Phe106 of the target stands out as the only phenylalanine in a site made mostly of leucine, methionine and charged side chains. It sits on a helix of a cyclic nucleotide-binding domain-containing protein from unclassified Chloroflexota. Around it are greasy helical residues such as Leu110, Leu121 and Ile128, an acidic patch at Glu132 and Glu135, and a loop tyrosine, Tyr84. The binder is a 78-residue helical miniprotein, and its helix 3 supplies much of the interface, with Phe56 touching Phe106. Everything said here about structure or binding comes from computed predictions, not from measurements.

Target sequence: MAYEETLASVPLFSRLERSDLARLGKVVVPRKYPKGETIVQEGEQAVAFYVVVSGKVAVTKGGKTLNTMKPGGFFGDMALLDGYPRSASVSAVEDTECLVMTRWDFTAELRTNPTIALAMLPVLCKRIRELEGEEVR
Starting binder, the first template: GEEEEEEAEREEAERLYEALSSRPDEWSDPVAELLERAYRRESPRASLYLFRIFDFFSEVLPPDVLDEAAAEILEGLQ

Backbone model:
């Protein structure tokens, strides 16, 4: 599987050079989740980032489905950066496979290759502007 | 509701700013400016986002890369 291509489609990693994508691709692990399994639990510290490669997941908060994600969808990208408890649950609504990157593997790559952080900055700045736009609207 | 969530976010942003700023002898000029600019965002959610990212980068990045990151964020937020 070409994990680098999948990672490049994630906005947070979209400006990384190929060598950095290849390094991150070596630390992602495919994992299967049977239908009905909770992948991320509301209120618990999220310790990994996920990209859906097959199947389907639902994002639920307080018992209400907020969103569903098909292959190419991703979640937990901010868990890599802040490690704070997540405000919503994510569950497999059919047999699902994800690529999984743990926060500690990401952190280890950043310590070794800190220029990865510099490549993420334009995306992070755009996010900040979007957050302020949401507040004004 | 929404007003209570914003108040909680503002309180947390103030707490993080105080914690990060209590070490002024450790921060370069671009980092100190970034922390102040983050605190002055009109949106407490944007402030929290900046503080949490910076807190993480400060633990992981060497000082010269951290300074470069701060300078680039300042430029990107103009």
């Amino acid at each position: 599987m070409a994990y680098e291509e999948t990672l490049a489609s994630v906005p947070l990693f979209s400006r990384l050079e190929r060598s950095d994508l290849a390094r991150l691709g070596k630390v992602v692990v495919p994992r299967k989740y049977p239908k009905g399994e909770t992948i991320v639990q509301e209120g618990e510290q999220a310790v990994a980032f996920y990209v859906v490669v097959s199947g389907k997941v639902a994002v639920t908060k307080g018992g209400k489905t907020l969103n569903t994600m098909k292959p190419g969808g991703f979640f937990g990208d901010m868990a890599l950066l802040d490690g704070y408890p997540r405000s919503a649950s994510v569950s497999a609504v059919e047999d699902t496979e994800c690529l999984v990157m743990t926060r500690w593997d990401f952190t280890a790559e950043l310590r070794t290759n800190p220029t990865i952080a510099l490549a993420m900055l334009p995306v992070l700045c755009k996010r900040i502007r979007e957050l302020e736009g949401e507040e004004v609207r | 509701g929404e007003e209570e969530e914003e108040e909680a976010e503002r309180e947390e942003a103030e707490r993080l700013y105080e914690a990060l700023s209590s070490r002024p002898d450790e921060w370069s000029d671009p980092v100190a400016e970034l922390l102040e600019r983050a605190y002055r965002r009109e949106s407490p959610r944007a402030s929290l986002y900046l503080f949490r990212i910076f807190d993480f980068f400060s633990e992981v990045l060497p000082p010269d890369v951290l300074d470069e990151a701060a300078a680039e964020i300042l430029e990107g937020l103009q």

The first design combines Y49L and P62G. On the template, Tyr49 in helix 3 lies against the target's Met78, Leu124, Arg127, Ile128 and Leu131, while Pro62, in the loop after that helix, touches Pro114. The pair is expected to hurt binding, so the template stays. Leu49 keeps most of its contacts but loses Leu124, and Gly62 no longer reaches Pro114. A likely factor is that glycine has no side chain to offer there, though the pair doesn't separate the two effects.

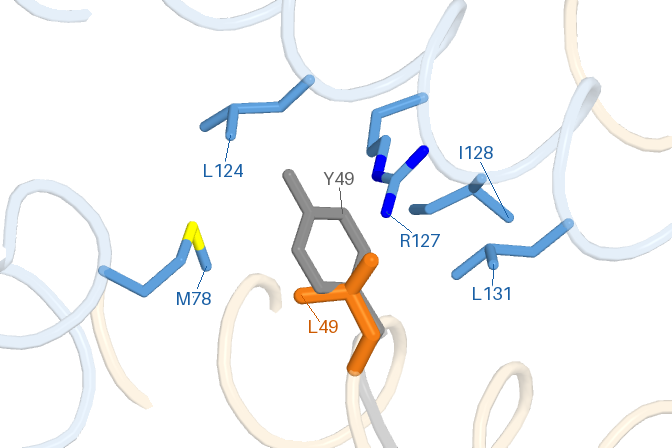
Close-up of Y49L, with the old side chain gray, the new one orange, and the target's Met78, Leu124, Arg127, Ile128 and Leu131 blue. Throughout, dashed lines are the polar contacts of just the one model drawn; the text goes by what most predictions agree on, which may be fewer bonds.

V60G and Q78R come next. Val60, near the end of helix 3, covers the target's Leu110 and Arg111; Gln78, at the binder's C-terminus, has no lasting contact. The calculation strongly disfavors this design, and the template is kept. Gly60 retains only a marginal touch on Arg111, and Arg78 finds no partner. Losing the nonpolar side chain at 60 probably matters, but the substitutions are not tested apart.

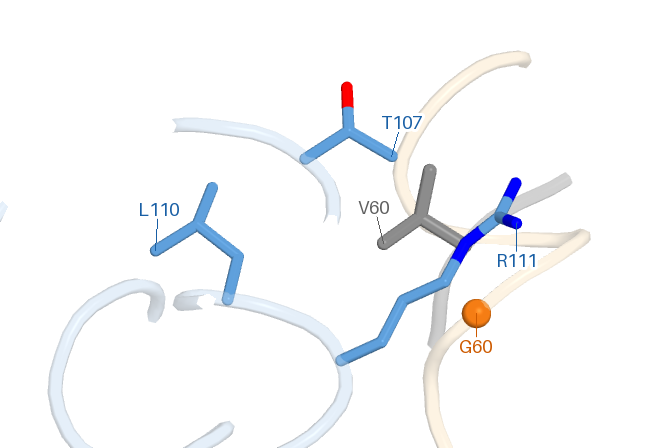
Close-up of V60G beside the target's Thr107, Leu110 and Arg111.

Another design carries F56Y and E59L, both in helix 3. Phe56 sits among the target's Leu81, Arg103, Phe106 and Leu110, and Glu59 makes a hydrogen bond to Arg111 through its backbone. The change is predicted to be neutral, and the template remains. Tyr56 gives up Phe106 but gains a hydrogen bond to Thr107, which may balance out. Leu59 keeps the backbone bond, as a side-chain swap can allow.

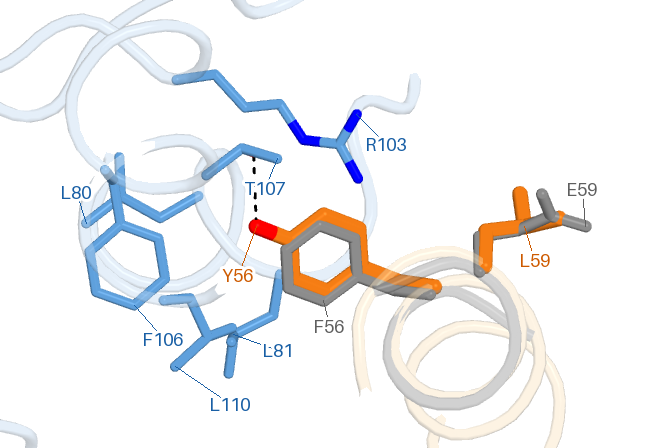
Close-up of F56Y and E59L near the target's Leu80, Leu81, Arg103, Phe106, Thr107 and Leu110.

Y49L returns, this time with L77I. Tyr49 has the contacts described above, and Leu77, in helix 4, touches the target's Ile128. This design is predicted to be beneficial and becomes the new template, carrying both substitutions. Leu49 now rests on Ile128 and Leu131, and Ile77 touches Cys125 as well as Ile128. Nonpolar side chains suit these nonpolar neighbors, but which substitution brings the gain is unclear.

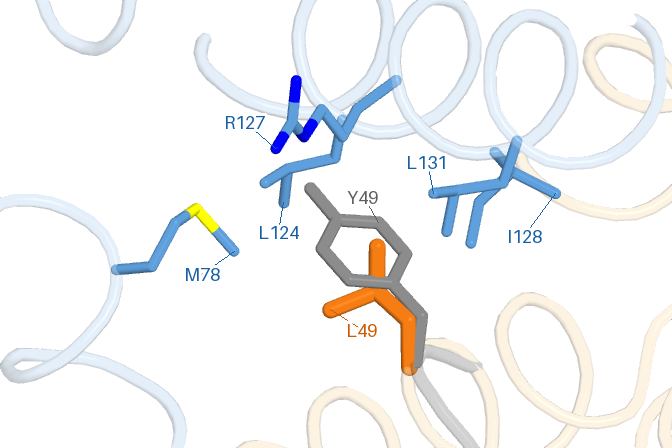
Close-up of Y49L with the target's Met78, Leu124, Arg127, Ile128 and Leu131.

S43R and P62V are both loop substitutions. Ser43 lies against the target's Glu132 and Glu135, and Pro62 against Pro114. The modelled interaction gets much weaker, so the template holds. Arg43 does form a salt bridge with Glu132, and its side chain hydrogen-bonds to that residue's backbone. Yet Val62 loses Pro114, and the binder's Phe56 lets go of Leu81 and Arg103. The added charge pairing evidently doesn't make up for whatever else goes wrong.

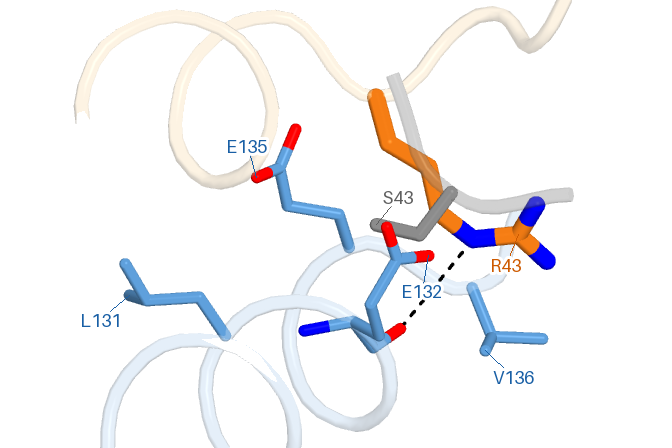
Close-up of S43R facing the target's Leu131, Glu132, Glu135 and Val136.

R52A and E72Q touch two separate edges. Arg52 in helix 3 contacts the target's Asp82 and Tyr84, with a hydrogen bond to the tyrosine; Glu72 in helix 4 lies on Leu121. Together they are expected to hurt, and the template is unchanged. Ala52 reaches only Asp82, and Gln72 loses its leucine. Alanine has no polar group to replace arginine's hydrogen bond, a plausible part of the loss.

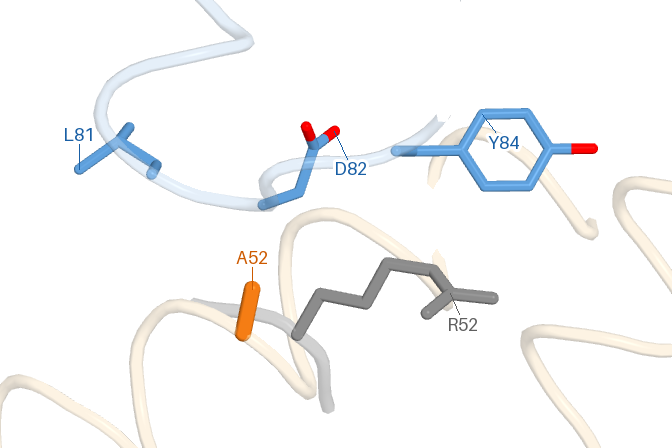
Close-up of R52A near the target's Leu81, Asp82 and Tyr84.

L49F and F56Y put two aromatic rings into helix 3. Leu49 touches the target's Ile128 and Leu131; Phe56 touches Leu81, Arg103, Phe106, Thr107 and Leu110. The calculation sees essentially no difference, and the template stays. Phe49 extends to Met78 and Arg127, while Tyr56 again trades Phe106 for a hydrogen bond to Thr107. The extra contacts at 49 bring no clear predicted benefit in this pairing.

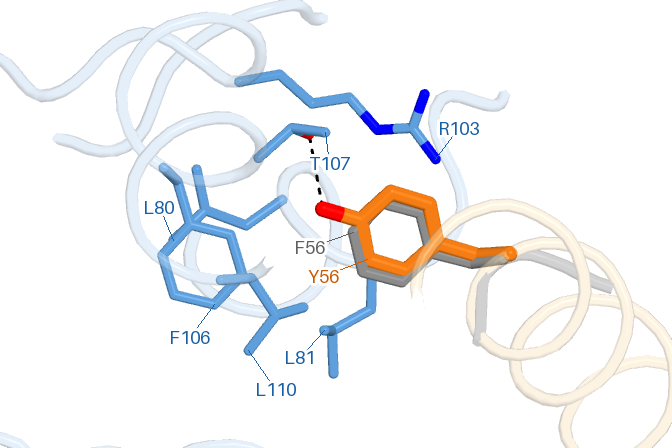
Close-up of F56Y with the target's Leu80, Leu81, Arg103, Phe106, Thr107 and Leu110.

A46N and R52Y also fall in helix 3. Ala46 sits against the target's Glu132, and Arg52 holds Asp82 and Tyr84. This design is predicted to be strongly deleterious, and the template is retained. The model cannot place the variant reliably, so there are no new contacts to interpret. Swapping arginine for tyrosine does remove a positive charge near Asp82, which may contribute.

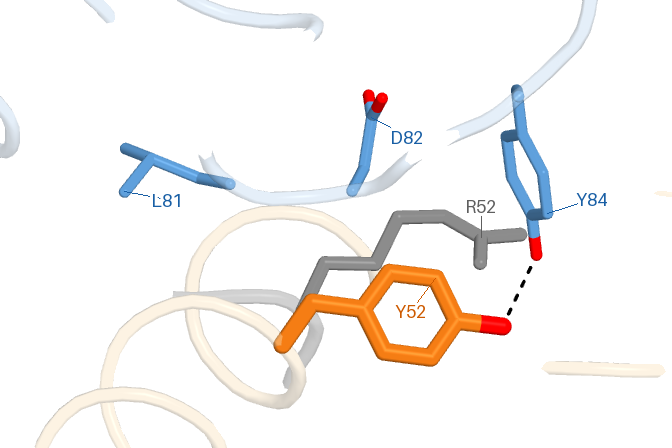
Close-up of R52Y near the target's Leu81, Asp82 and Tyr84.

F54M and F57L are again helix 3 substitutions. Phe54 has no lasting target contact, whereas Phe57 covers the target's Ala117, Met120, Leu121 and Leu124. The outcome is predicted to be neutral, so the template carries on. Met54 still contacts nothing, and Leu57 keeps only light touches on Ala117 and Leu121. The contacts alone would suggest a loss, and they don't explain why none is computed.

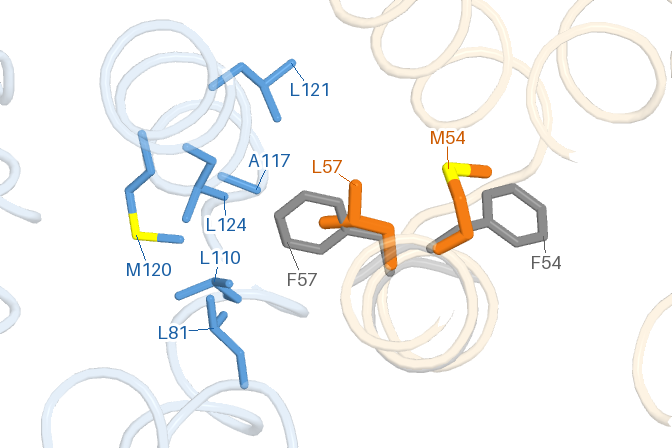
Close-up of F57L and F54M with the target's Leu81, Leu110, Ala117, Met120, Leu121 and Leu124.

R45G and A46Y alter the start of helix 3. Arg45 makes only slight contact with the target's Leu131 and Glu135, and Ala46 lies against Glu132. The pair is strongly disfavored by the calculation, leaving the template in place. Tyr46 gains Ile128, Leu131 and a hydrogen bond to Glu132, but the binder's whole placement shifts and Leu49 loses Leu131. The bulkier residue at 46 may force that shift, though glycine at 45 could share the blame.

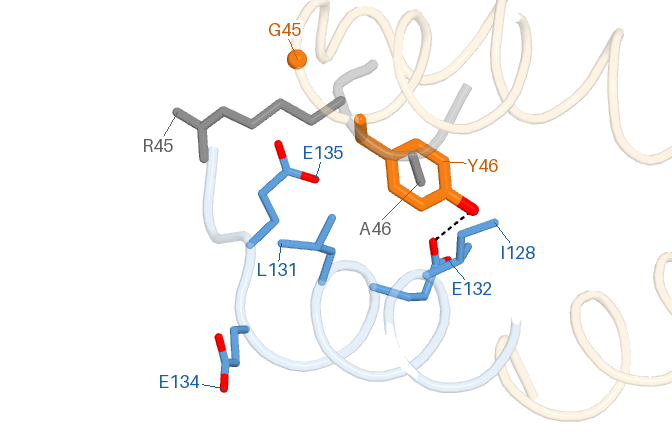
Close-up of A46Y and R45G by the target's Ile128, Leu131, Glu132, Glu134 and Glu135.

R41I and I77K exchange charge and grease in opposite directions. Arg41, in a loop, forms a salt bridge with the target's Glu132; Ile77 in helix 4 rests on Cys125 and Ile128. A large loss is predicted, and the template survives. No trustworthy placement emerges, so new contacts can't be read. Chemically, one substitution deletes a charge partner for Glu132 and the other sets a charge against a nonpolar patch; either could hurt.

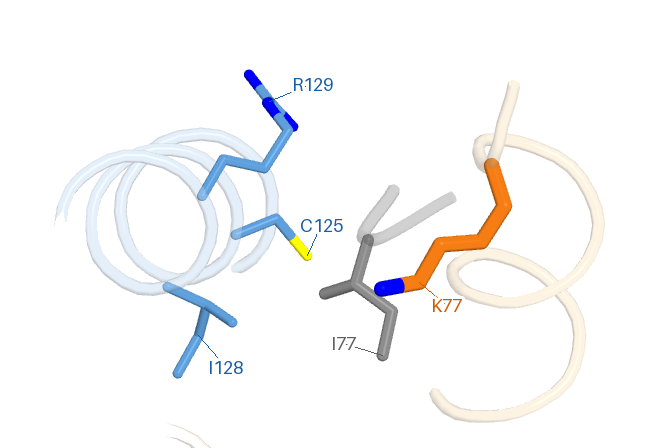
Close-up of I77K, laid onto the earlier design's pose, with the target's Cys125, Ile128 and Arg129.

E9A and E72R remove two acidic side chains. Glu9 in helix 1 has no lasting contact on this template, while Glu72 in helix 4 lies on the target's Leu121. The modelled interaction gets stronger, and both substitutions pass into a new template. Arg72 covers Leu118 as well as Leu121, perhaps because its side chain is longer. Ala9 touches nothing. Elsewhere, the binder's Glu5 pairs with Lys61, Glu12 meets Tyr84, and Arg52 forms a salt bridge with Asp82. The credit can't be divided.

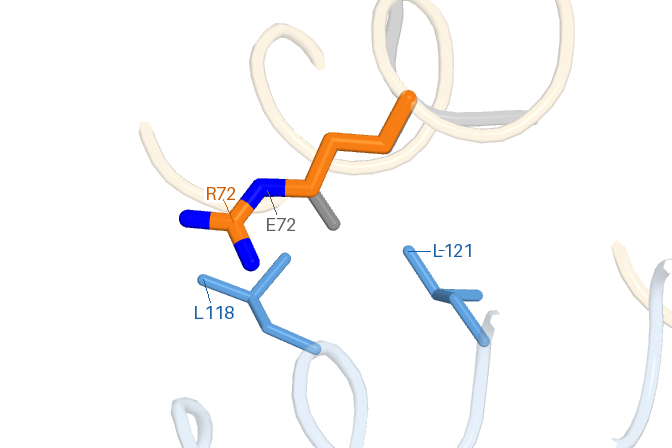
Close-up of E72R over the target's Leu118 and Leu121.

E12D and L50F pair a shortened acid with an enlarged nonpolar residue. Glu12 in helix 1 hydrogen-bonds to the target's Tyr84 and lies against it; Leu50 in helix 3 touches Ile128. The design is expected to hurt, and the template is kept. Asp12 loses Tyr84, probably because its side chain is shorter, while Phe50 holds the same Ile128 without adding a partner.

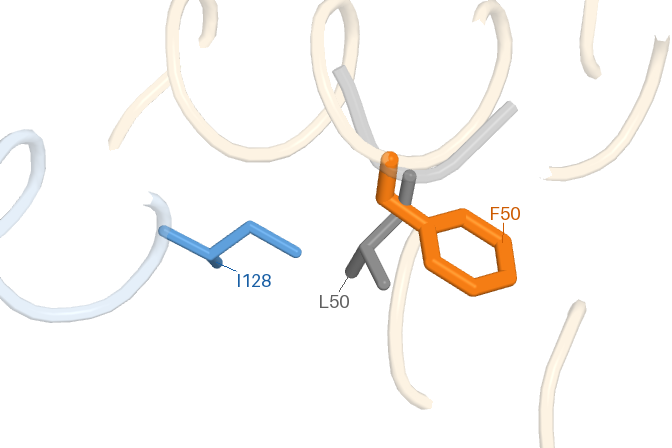
Close-up of L50F at the target's Ile128.

S28D and L48F change a loop and helix 3, at positions where neither original residue has a lasting target contact. The result is disfavored, and the template stands. Asp28 still touches nothing. Phe48 reaches the target's Tyr84, but Glu12 loses that tyrosine and Glu5 loses Lys61. The new aromatic contact may come at the expense of these polar ones.

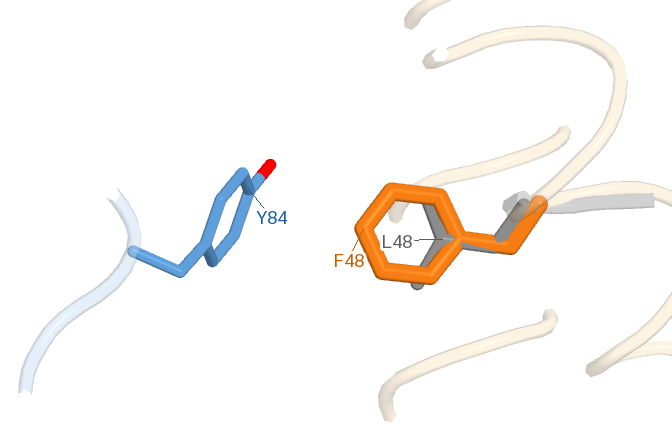
Close-up of L48F near the target's Tyr84.

E5R and L61F follow. Glu5 in helix 1 forms a salt bridge with the target's Lys61, and Leu61, in the loop after helix 3, lies on Pro114 and Ala117. Binding is predicted to weaken, so the template persists. Arg5 loses its partner, as expected when two positive charges face each other. Phe61 adds Leu110, yet the neighboring Phe57, Pro62 and Val65 each lose a contact.

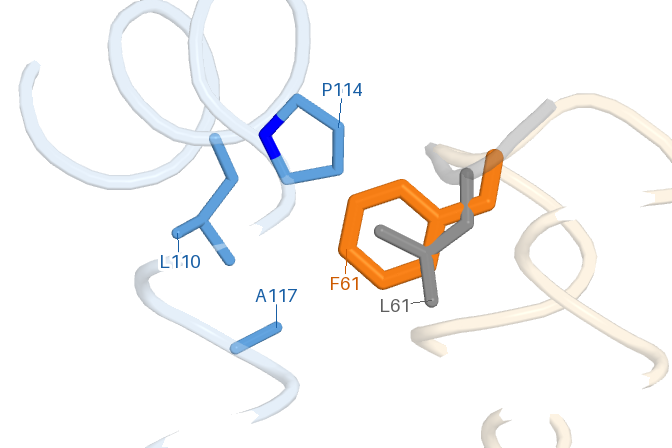
Close-up of L61F with the target's Leu110, Pro114 and Ala117.

V65Y and I73Y place two tyrosines in helix 4. Val65 rests on the target's Pro114 and Leu118, and Ile73 on Leu121 and Cys125. The calculation strongly disfavors the pair, and the template is not replaced. Tyr65 adds Thr115, while Tyr73 swaps Leu121 for Ile128. Arg72 and Ile77 lose Leu121 and Ile128 respectively, so the larger side chains may be disturbing their neighbors.

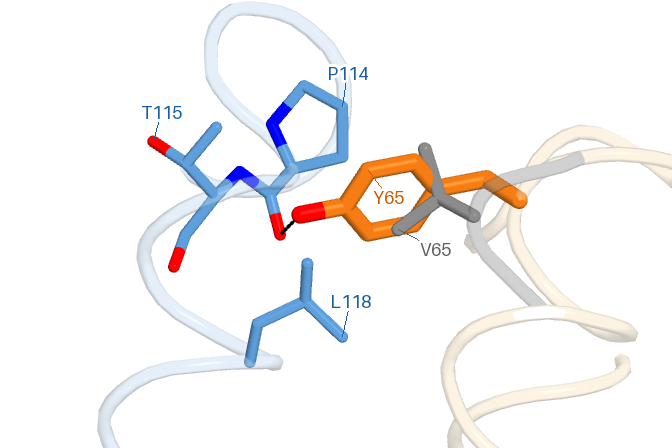
Close-up of V65Y by the target's Pro114, Thr115 and Leu118.

The overall best is therefore the starting binder with Y49L, L77I, E9A and E72R, and its predicted gain over the start is large.

Best binder: GEEEEEEAAREEAERLYEALSSRPDEWSDPVAELLERAYRRESPRASLLLFRIFDFFSEVLPPDVLDEAAARILEGIQ

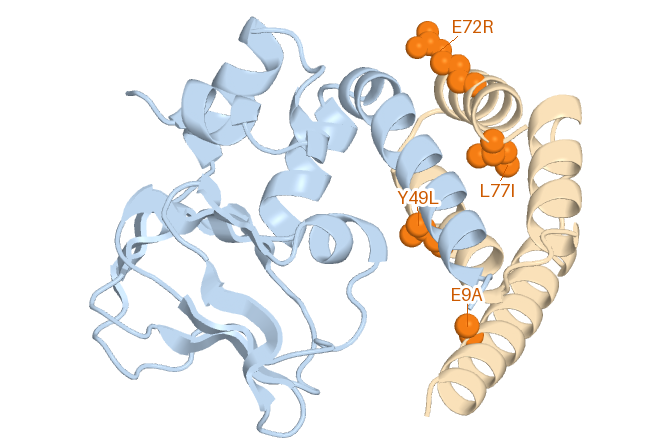
The whole final complex, with the target pale blue, the binder pale orange, and side chains that differ from the start shown as orange spheres.

What does this target want? The predictions favor a nonpolar core from helices 3 and 4. Position 60 appears to need a real nonpolar side chain, and 77 does best as isoleucine, with lysine a poor prospect. Val65 and Ile73 look better left compact than turned into tyrosines together. Position 49 accepts leucine or phenylalanine, and 56 accepts phenylalanine or tyrosine. Phe57 makes broad contacts, but leucine there is computed as neutral alongside F54M.

At the edges, charge should match the target: Arg41 toward Glu132, Arg52 toward Asp82 and Tyr84, Glu5 toward Lys61, and Glu12 at its full length for Tyr84. At 72, arginine is the favored choice over Leu118 and Leu121. Pro62 is worth keeping against Pro114, and Ala46 is best left small, since both replacements tried at each position sit in disfavored designs. All of this keeps one doubt: the substitutions always come in pairs, so these are leanings, not isolated effects. Above all, avoid judging a substitution by its new contacts alone, because several that gain them are still predicted to weaken binding.